Target, the CS domain-containing protein from Brachionus: MPNETVPPFSFEEKNDNAVFILVIDGLKVHRTMSSMFKKQPSNAMVQNQIITEQAINFSIQMNDSKKLYRFQIKRLPTRINPDKCKVEFEKEKVVITLLKSEAETWKQFSESDYETIHLVKS
Starting binder, a minibinder of 67 residues: FRARSAYAEKGGRPIKFFFGSALSPATVFKYAFKIDPSLKNAEAIYFIYRDENGKPRIERVKVKDYQ

In silico complex, binder last:
């Protein structure tokens, strides 16, 4: 099985958005002509980016070390609008913004134990 | 002590951190500052850890002690 790790991450709610920021040690980014204002990984490859109405499965693998980071939530507290969610890349981190479809605060979800957020482990 | 999670106040709203393992305060601050550099100006970060008996505890740690 690949060497999978759950990255350190933060959770914050901003209006109707649930924002996760994943720390990906050593991640570098670059801007390309085709991505004008969007930074893209320069030393890693996204392996999964699956966002559904109630789940997310994101993974990224570092080119040199082959270390694979996975951030997966099998069932989100409320439904989200997958078409209006985004994944953004910065130096050392990935920012995942999920647009909630319902007004319910995810505060109790974010205050639960760490294992409730981690869905699939290698 | 080592913490599996932490939180900070940010403009009156909490930001919560989750770690895959129990980490030292220095490592937690390293990750927190990578996520949000403005936290270097915060008063403290609250660490959630388990003591030697497995009981959950919260420890307030001043940011200035780890800059």
């Amino acid at each position: 099985m690949p060497n999978e790790t759950v990255p350190p991450f933060s959770f914050e709610e901003k209006n109707d958005n649930a924002v996760f920021i994943l720390v990906i040690d050593g991640l570098k980014v670059h801007r390309t002509m085709s991505s004008m204002f969007k930074k893209q990984p320069s030393n890693a490859m996204v392996q999964n980016q699956i966002i559904t109405e109630q789940a997310i499965n994101f993974s990224i693998q570092m080119n040199d070390s082959k270390k694979l980071y996975r951030f997966q939530i099998k069932r989100l507290p409320t439904r989200i609008n997958p078409d209006k969610c985004k994944v953004e890349f910065e130096k050392e981190k990935v920012v995942i913004t999920l647009l909630k479809s319902e007004a319910e605060t995810w505060k109790q979800f974010s205050e639960s134990d760490y294992e409730t957020i981690h869905l699939v482990k290698s | 002590f080592r913490a599996r999670s932490a939180y900070a106040e940010k403009g009156g709203r909490p930001i919560k951190f989750f770690f895959g393992s129990a980490l030292s305060p220095a490592t937690v601050f390293k990750y927190a500052f990578k996520i949000d550099p403005s936290l270097k100006n915060a008063e403290a970060i609250y660490f959630i850890y388990r003591d030697e008996n497995g009981k959950p505890r919260i420890e307030r740690v001043k940011v200035k002690d780890y800059q």

Every structure and outcome below is computed, not measured: the effect of each sequence change is inferred from how a structure prediction model rates the resulting interface.

## Trial 1: Gly20Ala

The first variant replaces Gly20, in a binder loop just after strand 2. In the parent, which here is the starting design, this glycine only grazes Tyr114 of the target.

The substitution is predicted to be beneficial, and Ala20 is carried into the new parent. The alanine lies lightly against target Val6 as well as Tyr114. Its extra methyl group may add a little nonpolar contact, though so small a change in touch may not be the whole explanation.

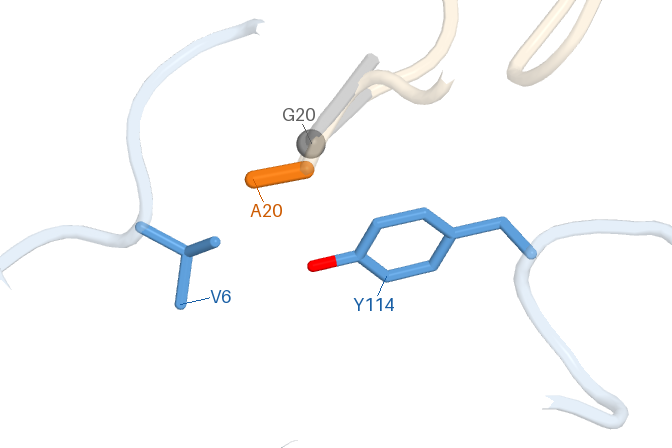
Gly20Ala, with the old side chain in gray, the new one in orange and target residues Val6 and Tyr114 in blue. Each close-up shows one of several predicted models, with close polar atoms joined by dashes; some don't hold up in repeat predictions, and the text doesn't count them.

## Trial 2: Lys34Asp

Lys34 sits on binder helix 1. In the parent its side chain forms salt bridges with target Asp25 and Glu92, while its backbone hydrogen-bonds to Lys93.

Reversing the charge here is predicted to be deleterious, so Lys34 stays. Asp34 keeps only a faint contact with Lys93, and both salt bridges are gone. The likely reason is charge: an acidic side chain cannot pair with two acidic target residues and should be repelled by them.

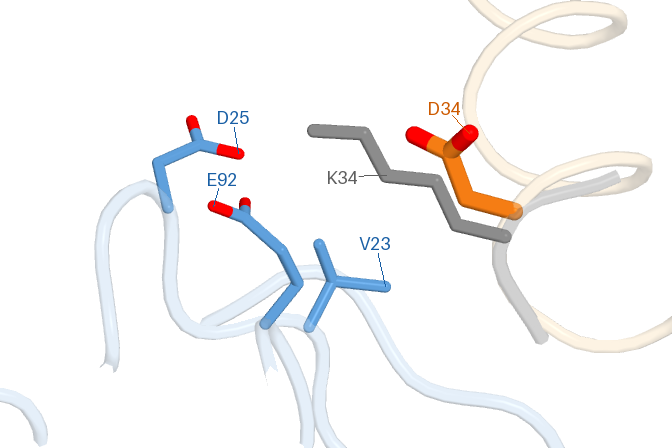
Lys34Asp, shown with target residues Val23, Asp25 and Glu92.

## Trial 3: Arg50Phe

On binder strand 4, Arg50 of the parent makes a salt bridge with target Asp113. This variant puts a large, uncharged aromatic ring in its place.

The model rates the substitution as deleterious, and the parent is unchanged. Phe50 settles against nothing on the target. Losing the charge pair with Asp113, with no new packing to compensate, probably accounts for the decline.

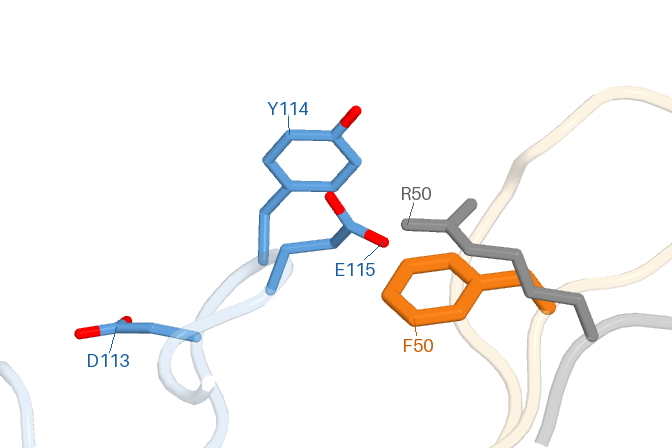
Arg50Phe, shown with target residues Asp113, Tyr114 and Glu115.

## Trial 4: Arg4His + Phe17His

Two binder strands change together. In the parent, Arg4 on strand 1 lies against target Tyr114 and pairs with Glu115, while Phe17 on strand 2 covers target Ser10.

The pair is predicted to be strongly deleterious and is dropped. The model no longer settles on a reliable placement of the binder, so no new contacts can be read. Histidine is smaller than either residue and usually carries little charge at neutral pH, which could weaken both sites, but the two effects cannot be separated here.

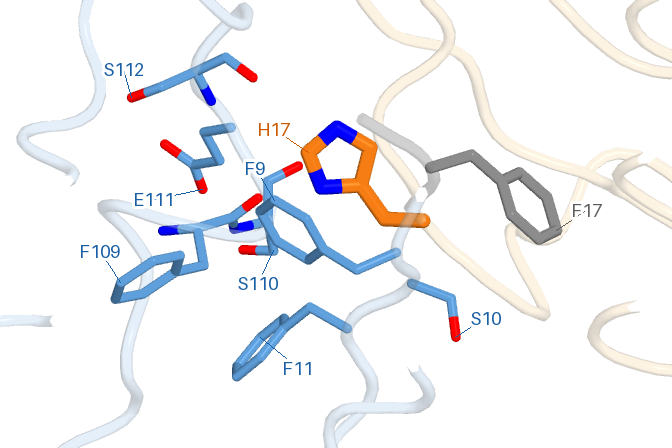
Phe17His, with the variant laid onto the parent's pose, near target residues Phe9, Ser10, Phe11, Phe109, Ser110, Glu111 and Ser112.

## Trial 5: Arg4Leu

Arg4 is now changed alone. In the parent it still rests on target Tyr114 and forms a salt bridge with Glu115.

This variant, too, is predicted to be deleterious, and Arg4 remains. Leu4 keeps a slight touch on Tyr114 but loses Glu115. Elsewhere, binder Lys10 gives up its salt bridge with target Glu12, and Ile15 no longer packs against Ser10. Leucine has no charge to offer Glu115, which is the simplest explanation.

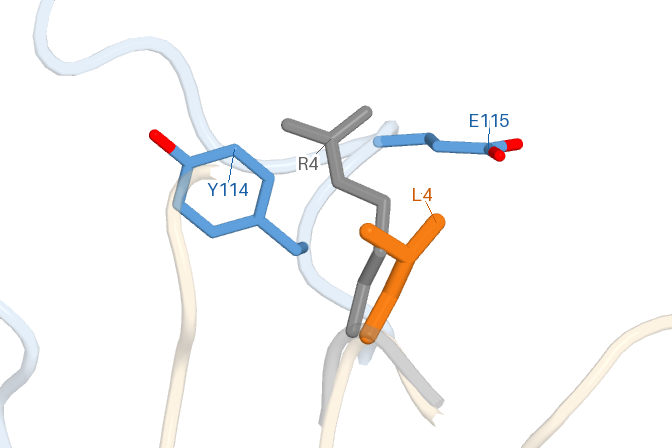
Arg4Leu, shown with target residues Tyr114 and Glu115.

## Trial 6: Phe18Leu

Phe18 lies on binder strand 2. Its backbone pairs with the backbone of target Phe9, and its ring is surrounded by Phe9, Phe109, Asp113, Tyr114 and Ile117.

Shrinking this side chain is predicted to be deleterious; the parent keeps Phe18. Leu18 retains the backbone pairing and the contact with Phe9, but not the other four neighbors. Binder Tyr7 and Ile48 gain contact with target Ser112, and Lys16 reaches the backbone of Glu111, while the Lys10 to Glu12 salt bridge disappears. Leucine is probably too small to fill the space the phenyl ring occupied.

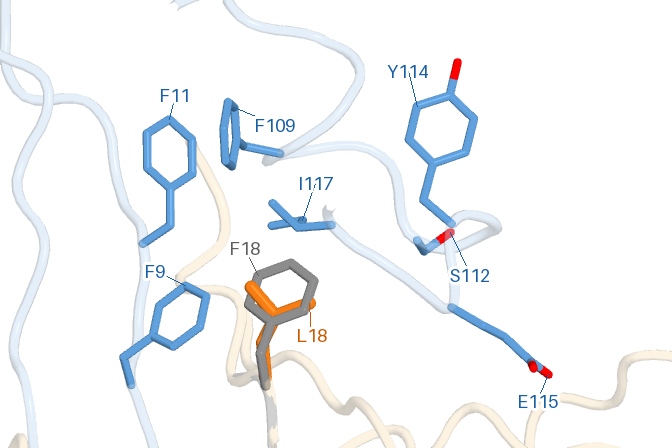
Phe18Leu, shown with target residues Phe9, Phe11, Phe109, Ser112, Tyr114, Glu115 and Ile117.

## Trial 7: Phe47Leu

Phe47 is on binder strand 4 and has no lasting contact with the target in the parent. The variant trades its ring for a smaller aliphatic side chain.

The substitution is predicted to be beneficial, and Leu47 joins Ala20 in the new parent. Residue 47 still does not reach the target, although binder Ile35 now also packs against target Phe9. Any benefit is presumably indirect, through the binder's own packing; the contacts do not show how.

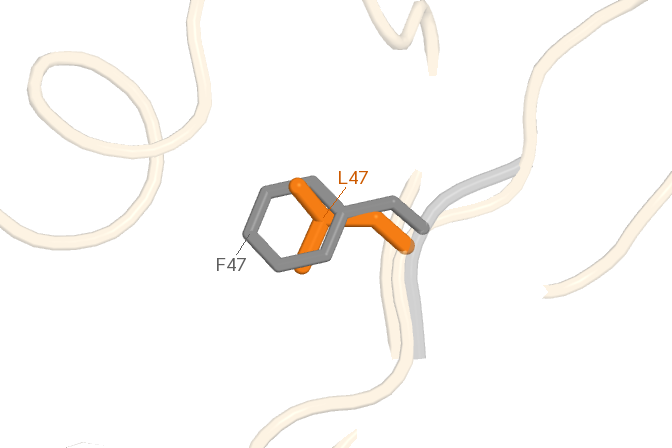
Phe47Leu on the binder, with no target residue close enough to be drawn.

## Trial 8: Glu59Ala

Glu59, on binder strand 5, also stands clear of the target in the parent. Alanine removes its charge and most of its side chain.

The change is predicted to be neutral, and the parent keeps Glu59. Ala59 makes no target contact either, which fits a position that plays no direct part in the interface.

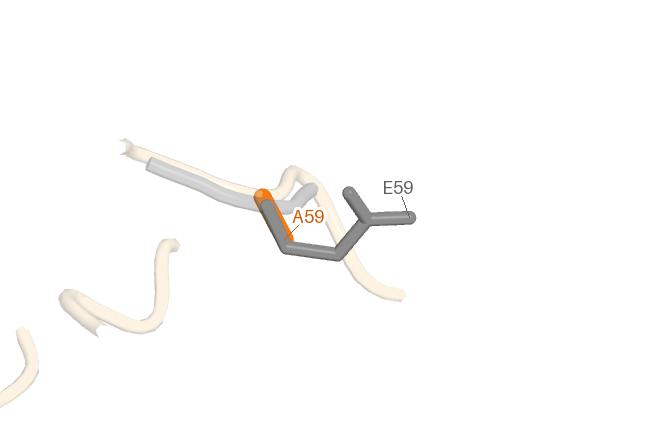
Glu59Ala on the binder, with no target residue close enough to be drawn.

## Trial 9: Ile15Thr + Lys16Arg + Phe18Leu

All three substitutions fall on binder strand 2. In the parent, Ile15 packs against target Ser10 and Glu12, Lys16 pairs backbone to backbone with Phe11, and Phe18 does the same with Phe9 while its ring meets Phe9, Phe109, Tyr114 and Ile117.

Together they are predicted to be strongly deleterious, so none is kept. Thr15 makes only light contact. Arg16 keeps its backbone pairing, and its side chain gains a hydrogen bond to the backbone of Ser110 and contact with Glu111. Leu18 again holds only Phe9. The lost ring contacts probably contribute, as they may have when Phe18Leu was tried alone, but the shares of the other two changes are unknown.

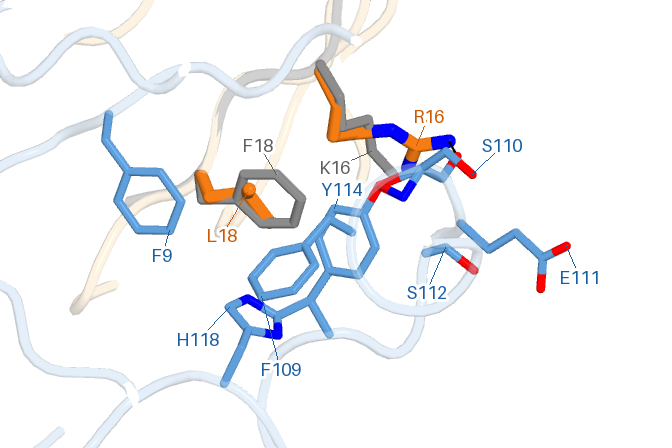
Lys16Arg and Phe18Leu, shown with target residues Phe9, Phe109, Ser110, Glu111, Ser112, Tyr114 and His118.

## Trial 10: Gly11Glu + Pro14Glu

This variant adds two acidic residues near the start of binder strand 2. In the parent, Gly11 is off the target and Pro14 lightly touches target Phe11 and Glu12.

The pair is predicted to be beneficial, and both glutamates enter the new parent. Glu11 remains off the target, and Glu14 touches the same two residues as lightly as proline did. Nearby contacts are exchanged: binder Arg13 now pairs with target Glu12, though it also sits near the like-charged Lys14, while Lys10 loses its salt bridge and Ile15 its contact with Ser10. These mixed changes do not explain the gain, nor show which glutamate matters.

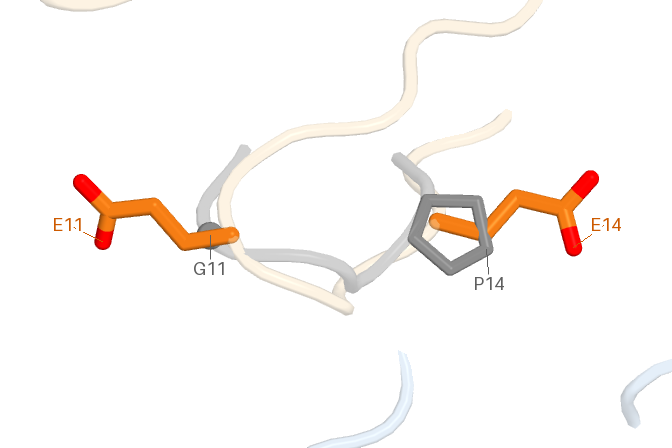
Pro14Glu and Gly11Glu on the binder, with no target residue close enough to be drawn.

## Trial 11: Arg4Gln + Ile35Ser

Arg4 of the parent pairs with target Glu115. Ile35, on binder helix 1, packs against Ser10, Ile21 and Val23, and its backbone hydrogen-bonds to Lys93.

The double variant is predicted to be strongly deleterious, and the parent stands. The binder shifts on the target. Gln4 only brushes Tyr114; Ser35 hydrogen-bonds to Ser10 and keeps its backbone link to Lys93, but no longer packs against Ile21 or Val23. Lost charge at one site and lost nonpolar bulk at the other are both plausible causes, and the trial does not divide them.

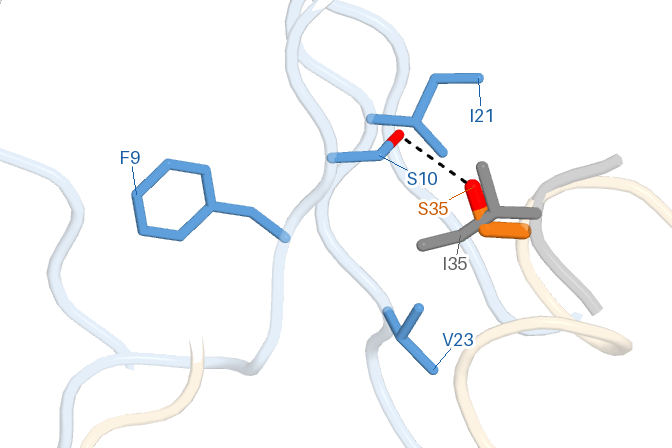
Ile35Ser, shown with target residues Phe9, Ser10, Ile21 and Val23.

## Trial 12: Arg4His + Phe18Tyr

Arg4 again starts from its salt bridge with target Glu115. Phe18 pairs with the backbone of Phe9 and packs against Phe9 and Tyr114.

The combination is predicted to be strongly deleterious and is not adopted. No dependable placement emerges, so the new side chains have no contacts to report. Tyrosine keeps the ring but adds a polar hydroxyl, which may suit these nonpolar surroundings poorly; histidine's weaker charge may matter as much.

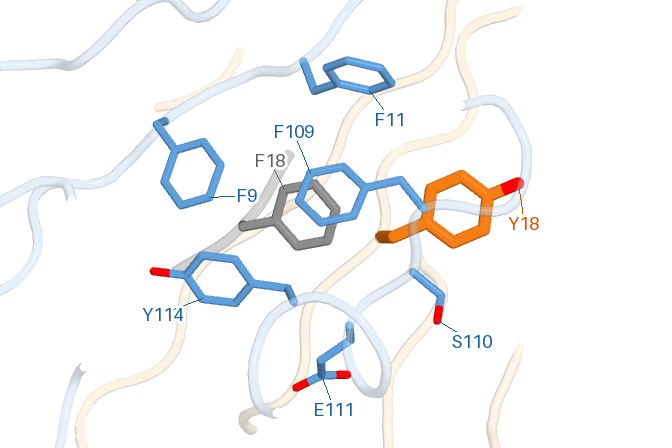
Phe18Tyr, with the variant laid onto the parent's pose, near target residues Phe9, Phe11, Phe109, Ser110, Glu111 and Tyr114.

## Trial 13: Ile15Trp + Phe17Ile + Lys34Met

In the parent, Ile15 packs against target Glu12, Phe17 covers Ser10, and Lys34 bridges to Asp25 and Glu92 with a backbone hydrogen bond to Lys93.

Taken together, the three substitutions are predicted to be strongly deleterious, leaving the parent as it was. Trp15 finds no stable target contact, and Ile17 only skims Phe9 and Ser10. Met34 packs against Val23 and Glu92 and keeps the backbone bond, but it has no charge for the acidic pair. That loss is a likely contributor, not a proven sole cause.

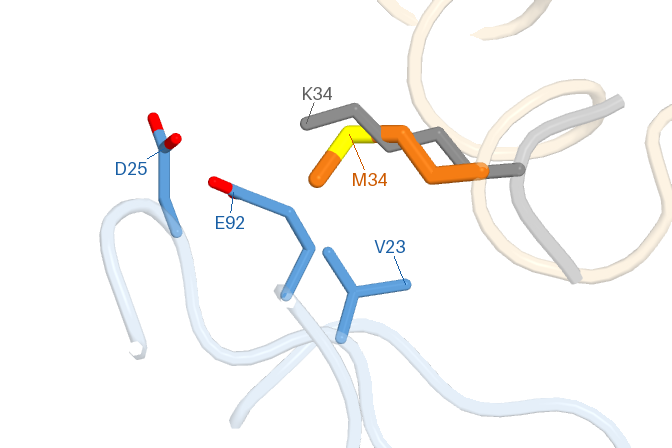
Lys34Met, shown with target residues Val23, Asp25 and Glu92.

## Trial 14: Phe1Met + Phe29Met + Glu59Ala

None of these three binder positions holds the target in the parent: Phe1 is in the leading loop, Phe29 on helix 1 and Glu59 on strand 5.

The triple variant is predicted to be beneficial, and all three substitutions are carried forward. The new residues do not touch the target either, so the contacts leave the gain unexplained. Glu59Ala was neutral alone in an earlier parent, which hints that one or both methionines matter more.

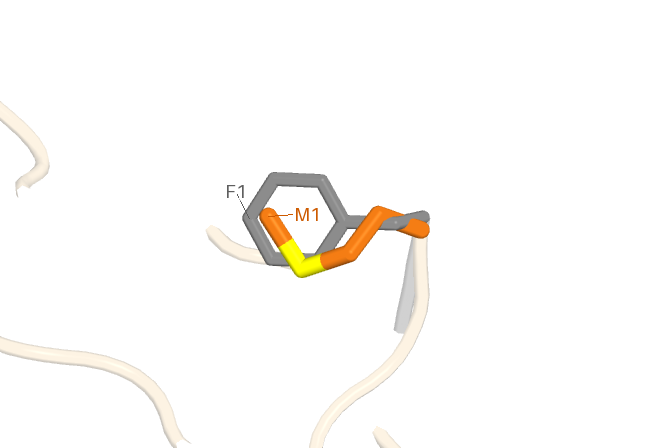
Phe1Met on the binder, with no target residue close enough to be drawn.

## Trial 15: Phe17Asn + Tyr31Trp

Phe17 of the parent packs against target Ser10, while Tyr31, on binder helix 1, lies against Pro8 and Val23.

This pair is predicted to be strongly deleterious, and neither change is retained. The binder has no trustworthy placement, so new contacts cannot be described. Asparagine is smaller and more polar than phenylalanine, and tryptophan is bulkier than tyrosine; either mismatch could be responsible.

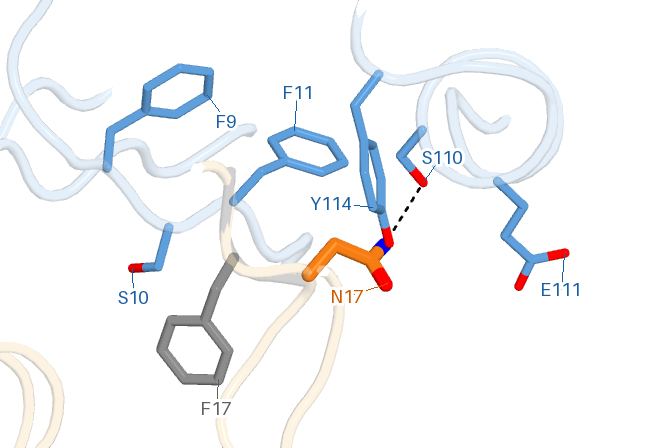
Phe17Asn, shown with target residues Phe9, Ser10, Phe11, Ser110, Glu111 and Tyr114.

## Trial 16: Arg13Asn + Tyr31Leu

Arg13 of the parent lightly touches target Glu12, Glu13 and Lys14. Tyr31 again rests on Pro8 and Val23.

Once more the outcome is predicted to be strongly deleterious, and the parent is retained. The model gives no reliable placement for the pair. Leucine lacks tyrosine's aromatic ring and hydroxyl, while asparagine lacks arginine's charge; the trial cannot say which loss weighs more.

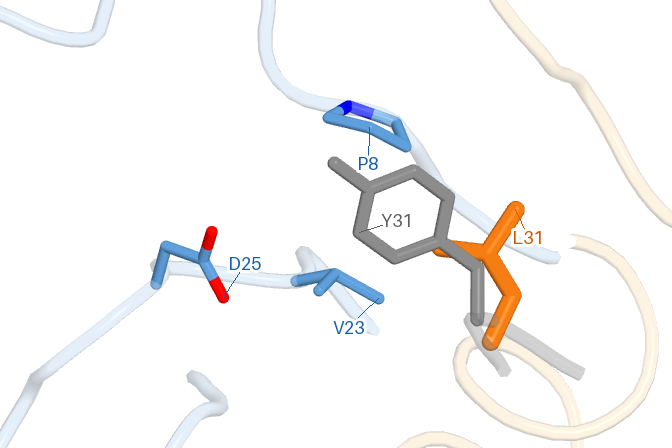
Tyr31Leu, shown with target residues Pro8, Val23 and Asp25.

## The resulting design

The best design is the parent left by trial 14, carrying Phe1Met, Gly11Glu, Pro14Glu, Gly20Ala, Phe29Met, Phe47Leu and Glu59Ala. It is predicted to be a large improvement over the start, with a confidently modelled interface.

Final binder: MRARSAYAEKEGREIKFFFASALSPATVMKYAFKIDPSLKNAEAIYLIYRDENGKPRIARVKVKDYQ

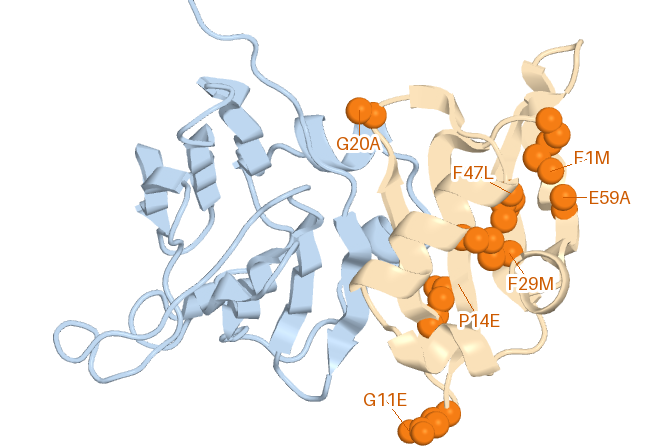
The whole final complex, with the target in pale blue, the binder in pale orange and the side chains that differ from the start as orange spheres.

## What this target wants from a binder

The predictions favor basic side chains opposite the target's acidic residues: Lys34 for Asp25 and Glu92, Arg50 for Asp113, and Arg4 for Glu115. Single substitutions that removed these charges were all deleterious. The Lys10 to Glu12 bridge seems less essential, since it was lost in a variant that improved.

They also favor a phenylalanine at 18, among Phe9, Phe109, Tyr114 and Ile117; leucine was worse alone, and tyrosine failed only alongside another change. Nonpolar Ile35 against Phe9, Ser10, Ile21 and Val23, Phe17 over Ser10, and Tyr31 on Pro8 and Val23 look worth keeping, but more tentatively, because they were changed only in combinations.

What to avoid, then, is acid or lost charge at 34, uncharged residues at 4 and 50, and a smaller side chain at 18. Positions away from the target, such as 1, 29, 47 and 59, appear freer to vary, and changes there can accompany predicted gains that the contacts do not explain.